# A nanobody against a winged helix-turn-helix domain

The starting design is a nanobody that sets all three of its CDR loops against a winged helix-turn-helix domain-containing protein. Every structure and every change in binding described here is computed, not measured.

Target sequence: MNDNPNIQESESQCKRILAYLLNGSRITSLEALRLFGCMRLASRISDLRKSHPEIKFKATRVETTTGKRVAQYYIESIQ

Starting nanobody: QVQLQESGGGLVQPGGSLRLSCAASGTGANLIYAGWYRQAPGKERELVASIIVNGSTYYAESVEGRFTISRDNVKNTLYLQMNSLKPEDTAMYYCRDFLNDSWGQGTQVTVSS

A model of the two together, with the target as the first chain:
Amino acid sequence: MNDNPNIQESESQCKRILAYLLNGSRITSLEALRLFGCMRLASRISDLRKSHPEIKFKATRVETTTGKRVAQYYIESIQ
Amino acid sequence: QVQLQESGGGLVQPGGSLRLSCAASGTGANLIYAGWYRQAPGKERELVASIIVNGSTYYAESVEGRFTISRDNVKNTLYLQMNSLKPEDTAMYYCRDFLNDSWGQGTQVTVSS
Repeated sequence: MNDNPNIQESESQCKRILAYLLNGSRITSLEALRLFGCMRLASRISDLRKSHPEIKFKATRVETTTGKRVAQYYIESIQ
Repeated sequence: QVQLQESGGGLVQPGGSLRLSCAASGTGANLIYAGWYRQAPGKERELVASIIVNGSTYYAESVEGRFTISRDNVKNTLYLQMNSLKPEDTAMYYCRDFLNDSWGQGTQVTVSS
């Protein structure tokens, strides 16, 4: 199985996720999958931290309707 | 493709004011995260001010209290109000869309007696 992601797809996902977060939204992995086809949200957030060191991305833990605790990302501040 | 066009530069006396405008157009041109840079001859381009769609702003220490960045969502335009201008503010001013990594061509501001 070829696990290499499409670099253009990763960059497109980063832009869409960043725009979503900049508009004041928060995002979980399920939402990233549903909205943007992103299967690796933590990796995209890591990419965004590197490309935008001035933005402070934070994660908090939230409970799903099934009782699972998952990460939810948001922008805390821009320095 | 995002296109940015600056305007409003010119020659002004020390202590004067100017208002720069940056009109954004093209696919994805919504100025969600945008700002102003400046570059004086022989110097590196420096960030002057930035704003995000939620209203949060950043200002370089050298301009804080004198310059105000704002956006007009309806006109899709970014503004820089520059008050109490000093000769040190003389530079080419550039608009940047950080989300799309796009730049305008610049507008010259010259502060001279």

Residues are numbered sequentially along each chain, not by an antibody scheme. The nanobody's Ile32 and Tyr33 in CDR1 and Ile52 in CDR2 gather around Leu22, on a helix of the target. Tyr33 also reaches the target's Glu54, Ile55 and Ile78, while Ile52 shares the contact with Ile78. Along the helix, the nanobody's Val53 meets Asn23, and its Leu99, in CDR3, lies against Lys15, Leu18 and Ala19.

Each round mutates the running best, which at first is this design, and is compared with it.

## CDR1 between helix and strands

How do Tyr33→Lys and Asn54→Leu together change binding? They are predicted to erode it, and the variant has no reliable placement on the target. Tyr33 had been packing against the target's Leu22, Glu54, Ile55 and Ile78 and hydrogen-bonding to Glu54, whereas the nanobody's Asn54, in CDR2, only grazed Leu22. Lysine could in principle pair with the glutamate, but it lacks a broad ring to cover the hydrophobic residues. That is a plausible cost, though the two mutations cannot be separated.

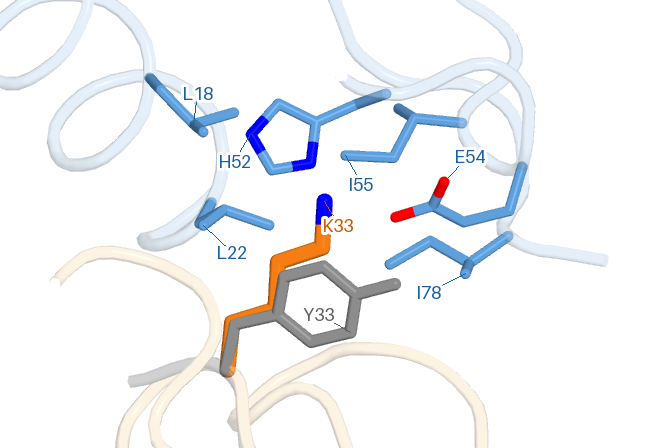
Tyr33→Lys laid onto the earlier pose near the target's Leu22, Glu54, Ile55 and Ile78, with the old side chain gray, the new one orange and target residues blue. The close-ups each come from a single predicted structure, whose polar contacts are dashed; the description keeps to bonds found in a majority of the models.

Is binding gained or reduced with Tyr33→Asp alone? Reduced, in the prediction, and again no dependable pose emerges. Aspartate is probably too short to bridge the target's Leu22 and Ile78, and it would bring a negative charge close to Glu54. Tyrosine seems to suit this spot by offering both a nonpolar face and a hydrogen-bonding tip.

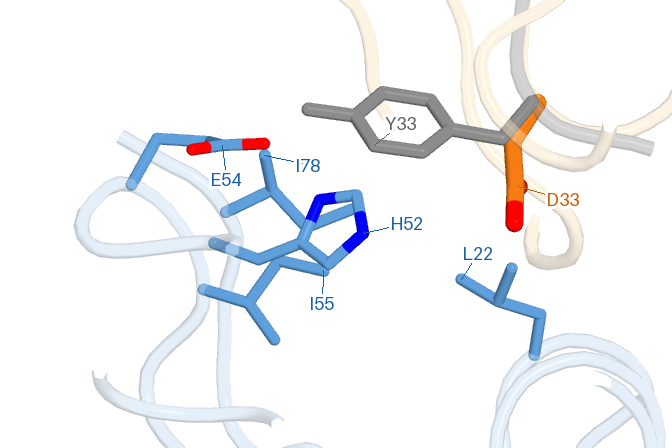
Tyr33→Asp laid onto the earlier pose, among the target's Leu22, Glu54, Ile55 and Ile78.

## CDR2 and CDR3 along the helix

Is complex formation favoured or disfavoured by Ile52→Pro with Leu99→Phe? It is predicted to be disfavoured, with the nanobody's position left uncertain. Ile52 had rested on the target's Leu22 and Ile78, and Leu99 on Lys15, Leu18 and Ala19. Proline restricts the backbone and removes an amide hydrogen, so it could distort CDR2, but this round alone cannot assign the loss to either mutation.

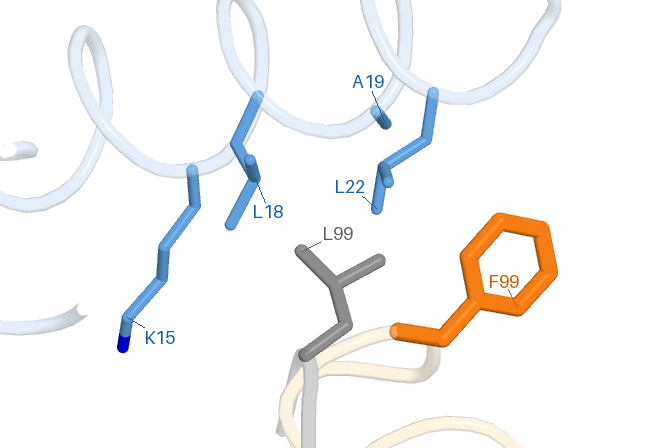
Leu99→Phe beside the target's Lys15, Leu18, Ala19 and Leu22.

What does Leu99→Tyr do to binding? It erodes the modelled binding, and no convincing pose replaces the old one. The surface that leucine covered, formed by the target's Leu18, Ala19 and Lys15, is largely nonpolar apart from the lysine's tip. Tyrosine's hydroxyl may have to shed water there without finding a partner.

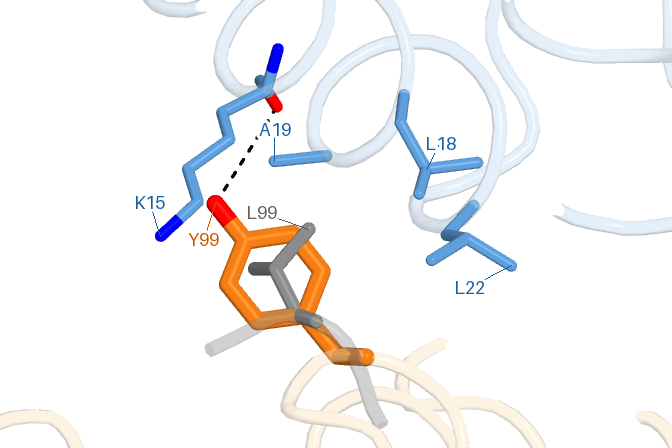
Leu99→Tyr against the target's Lys15, Leu18, Ala19 and Leu22.

Does Leu99→Phe by itself gain binding or lose it? It gains predicted binding, and the variant becomes the running best. Phenylalanine keeps leucine's partners on the target, Lys15, Leu18 and Ala19, while over in CDR2, Tyr58 now settles against the target's Ile78. A broader ring with no hydroxyl probably covers the helix more fully. The result also points to the proline as the trouble in the earlier pair.

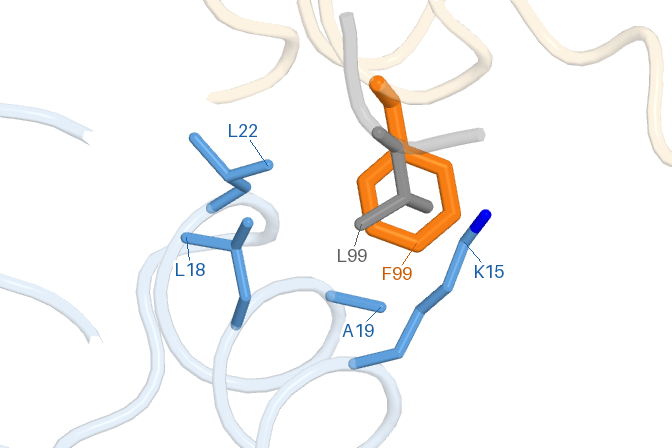
Leu99→Phe with the target's Lys15, Leu18, Ala19 and Leu22 around it.

## The rim of the interface

Does Asn30→Gly favour or disfavour the complex? The prediction strongly disfavours it, leaving no trustworthy pose. Asn30 sits in CDR1 and makes no lasting contact with the target, so the contacts do not explain this result.

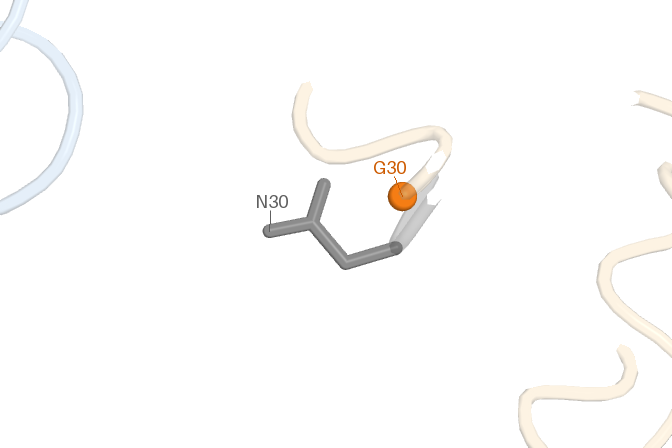
Asn30→Gly, with no target residue close enough to be drawn.

How does Asn54→His in the nanobody affect binding? It boosts computed binding, and the histidine joins Phe99 in the running best. Asparagine only brushed the target's Leu22 and Gly24, whereas histidine packs against Gly24, in the loop just past the helix. Glycine has no side chain, so its exposed backbone may make a good resting place for a flat ring. Nearby, the nanobody's Ser56 gains a hydrogen bond to the backbone of the target's Ile78.

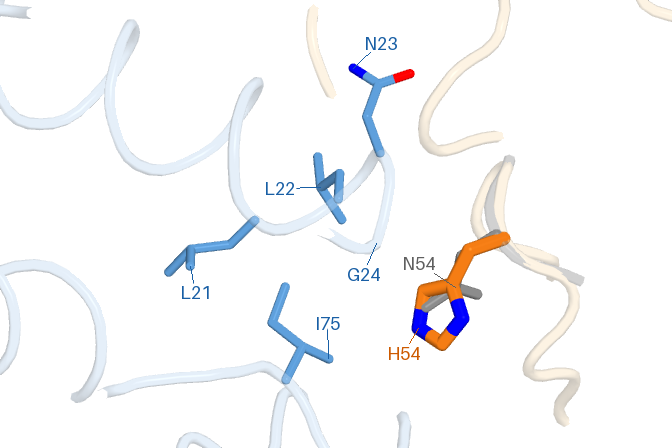
Asn54→His near the target's Leu22, Asn23 and Gly24.

Is binding gained or reduced with Tyr58→His and Asp101→Asn? Neither: it is predicted to stay about the same, and the pair is not carried forward. Histidine lies against the target's Ile78 and Gln79 just as tyrosine did, suggesting that either ring can serve at this edge. Position 101, in CDR3, has no steady contact with the target as aspartate or as asparagine.

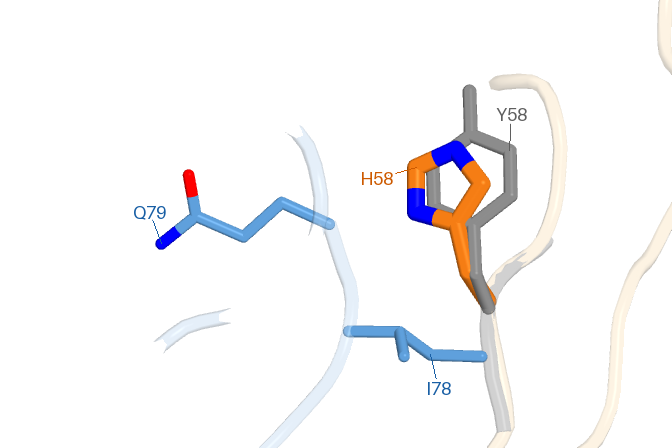
Tyr58→His alongside the target's Ile78 and Gln79.

## The helix face and the strand edge

Is the complex favoured or disfavoured by going back with Phe99→Leu? It is heavily disfavoured in the model. Phenylalanine's packing on the target's Lys15, Leu18 and Ala19 gives way to an unresolved pose. Leucine did hold this spot in the starting design, so its smaller surface may not be the whole explanation, but both comparisons favour the ring.

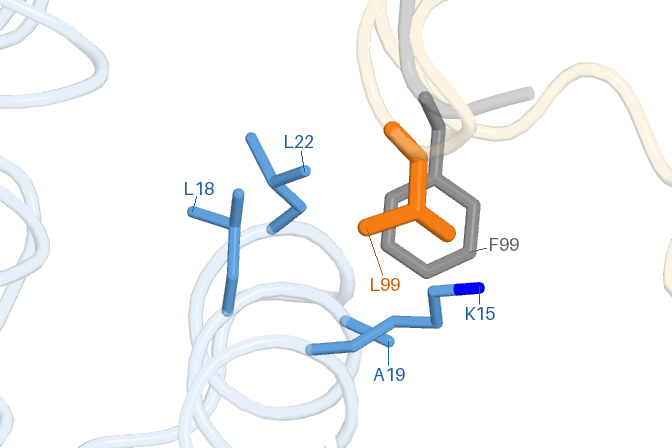
Phe99→Leu facing the target's Lys15, Leu18, Ala19 and Leu22.

What happens to binding with Ser56→Glu and Phe99→Tyr? It is predicted to fall sharply, and the nanobody cannot be placed with confidence. Ser56 had been hydrogen-bonding to the backbone of the target's Ile78, a snug role for a long, charged glutamate to inherit. Tyrosine again brings a hydroxyl to the target's Lys15, Leu18 and Ala19. Either mutation, or both, could be responsible.

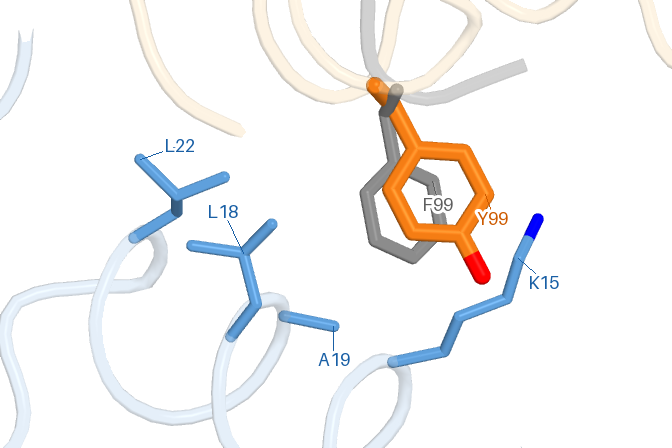
Phe99→Tyr next to the target's Lys15, Leu18, Ala19 and Leu22.

Does Ser56→Gly raise or lower binding? It lowers predicted binding a great deal, with no reliable pose remaining. Serine supplied the hydrogen bond to the target's strand at Ile78. Glycine has no side chain to set against that strand and may also loosen CDR2, so the loss need not come from the hydrogen bond alone.

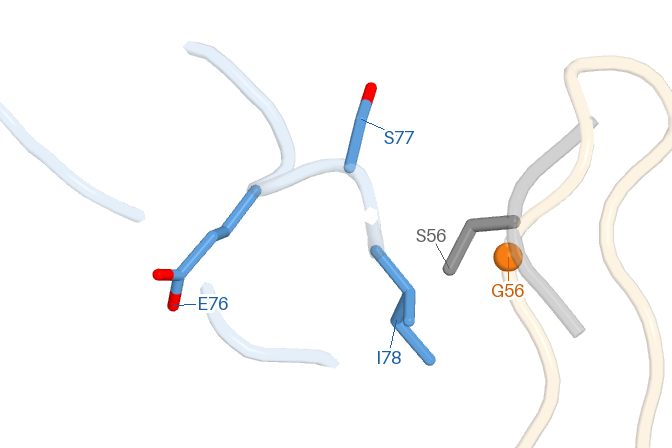
Ser56→Gly by the target's Glu76, Ser77 and Ile78.

## Around the end of the target's helix

Does Val53→Leu favour or disfavour the complex? The model disfavours it, although leucine packs on the target's Asn23 as valine did. The contacts therefore offer no clear reason. Valine's compact shape may simply fit better beside this polar residue than a longer hydrophobic side chain does.

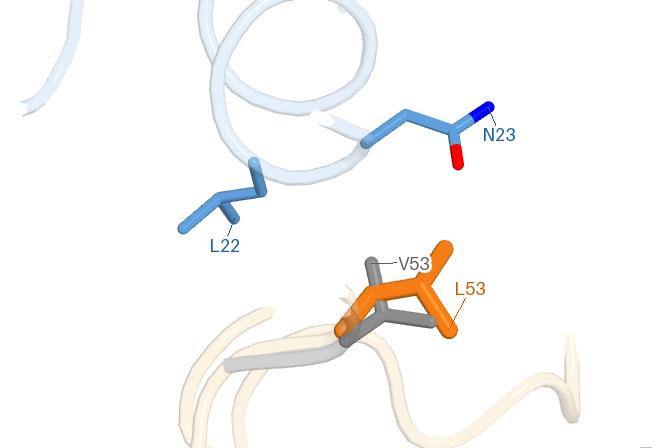
Val53→Leu beside the target's Leu22 and Asn23.

How does binding respond when Val53→Leu is combined with Phe99→Leu? It is predicted to erode badly, and the pose becomes uncertain. The pair alters the contact with the target's Asn23 and the one with Lys15, Leu18 and Ala19, at opposite ends of the bound stretch of helix. Each mutation has already lost ground alone, and there is no sign that one compensates for the other.

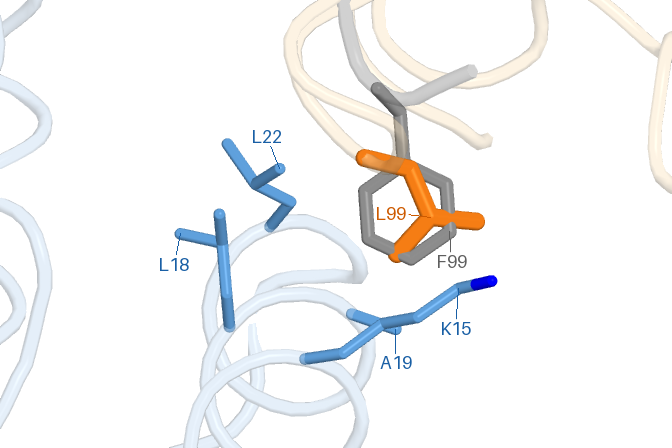
Phe99→Leu near the target's Lys15, Leu18, Ala19 and Leu22.

Is binding gained or reduced with Ile32→Val? Greatly reduced, by the prediction, with no credible placement left. In the running best, this CDR1 isoleucine packs against the target's Ala19 and Leu22. Valine is just one carbon smaller, which suggests that isoleucine's extra reach is needed for a close hydrophobic fit.

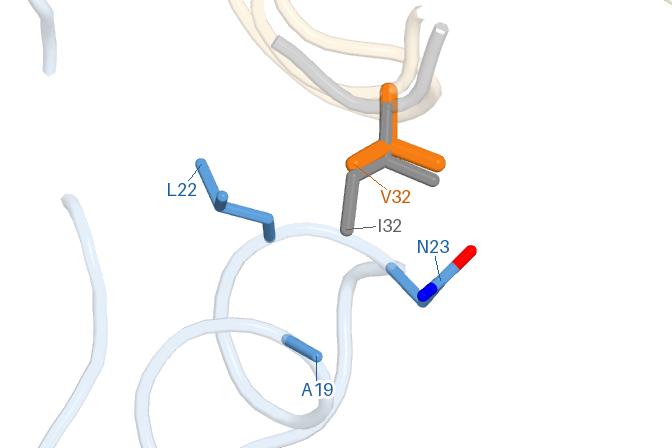
Ile32→Val with the target's Ala19, Leu22 and Asn23.

## Loop positions flanking the main contacts

Is complex formation favoured or disfavoured by Asn100→Trp? It is strongly disfavoured in the calculation, which settles on no firm pose. Asn100 follows Phe99 in CDR3 and only skims the target's Lys15. A bulky indole might crowd that lysine or shift the neighbouring phenylalanine, though so light a contact gives little to go on.

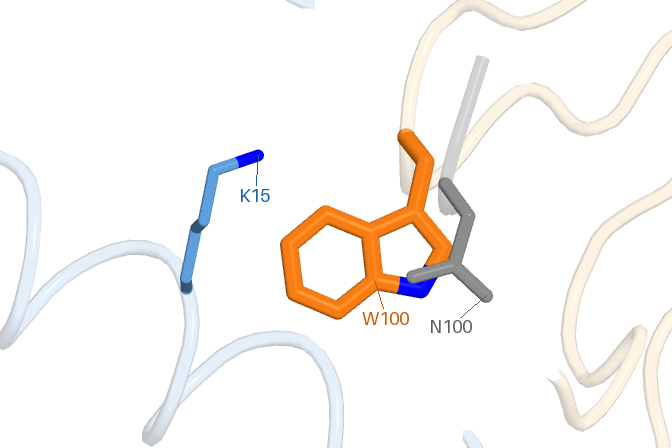
Asn100→Trp near the target's Lys15.

What does Ile51→Lys do to binding? It cuts predicted binding steeply and leaves the nanobody's position in doubt. Ile51 makes only glancing contact with the target's Ile78. In nanobodies this residue usually points inward and supports CDR2, so a charge here may unsettle the loop.

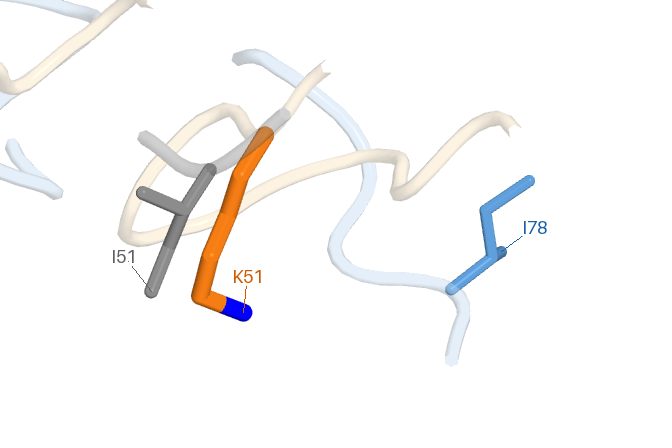
Ile51→Lys near the target's Ile78.

Is binding gained or reduced with Asn30→Gly and Phe98→Lys together? Gained, according to the prediction, and both mutations enter the running best. Position 30 stays clear of the target. In CDR3, Phe98 had no steady contact, while lysine just brushes the target's His52. Meanwhile the nanobody's Ser56 loses its hydrogen bond to the target's Ile78, so that bond appears dispensable here.

These contacts do not account for the gain. Asn30→Gly fared very poorly alone, but that was before His54 was in place, and Phe98→Lys is never tried alone, so neither can take the credit.

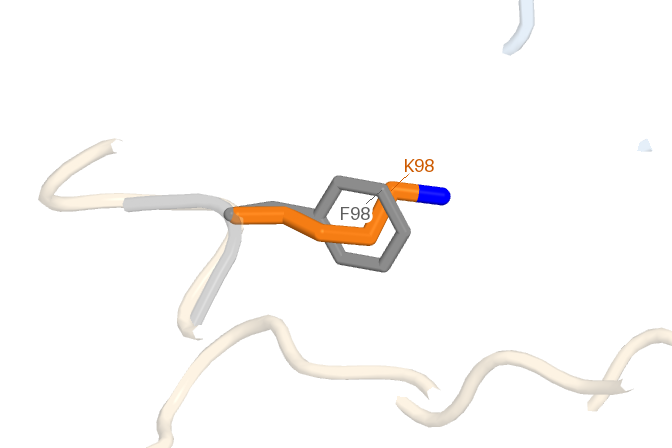
Phe98→Lys, with no target residue close enough to be drawn.

## What this target wants from a binder

The best design overall carries Asn30→Gly, Asn54→His, Phe98→Lys and Leu99→Phe. It is predicted to bind far better than the starting nanobody, with moderate confidence in the modelled interface.

Final nanobody: QVQLQESGGGLVQPGGSLRLSCAASGTGAGLIYAGWYRQAPGKERELVASIIVHGSTYYAESVEGRFTISRDNVKNTLYLQMNSLKPEDTAMYYCRDKFNDSWGQGTQVTVSS

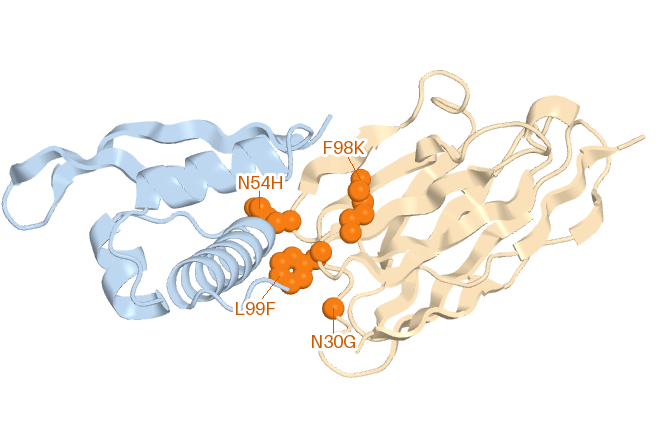
The whole final complex, with the target pale blue, the nanobody pale orange and the side chains that differ from the start as orange spheres.

The predictions favour a close hydrophobic fit around the target's Leu22, supplied by the nanobody's Ile32, Tyr33, Ile52 and Phe99. Position 99 does best with a plain aromatic ring, which spans the target's Lys15, Leu18, Ala19 and Leu22. Position 32 prefers isoleucine's full length, and tyrosine at 33 combines packing with a hydrogen bond to the target's Glu54.

Around that core, they favour a compact Val53 against the target's Asn23 and a His54 ring against Asn23 and Gly24. Along the target's last strand, the nanobody's small Ser56 ends up packing on Ser77, while a tyrosine or histidine ring at 58 covers Ile78 and Gln79.

In the nanobody, the predictions argue against a charge at 33 or 51, valine at 32, proline at 52, leucine at 53, glycine at 56, leucine or tyrosine at 99, and tryptophan at 100. Gly30 and Lys98 are supported only as a pair, for reasons the contacts leave open.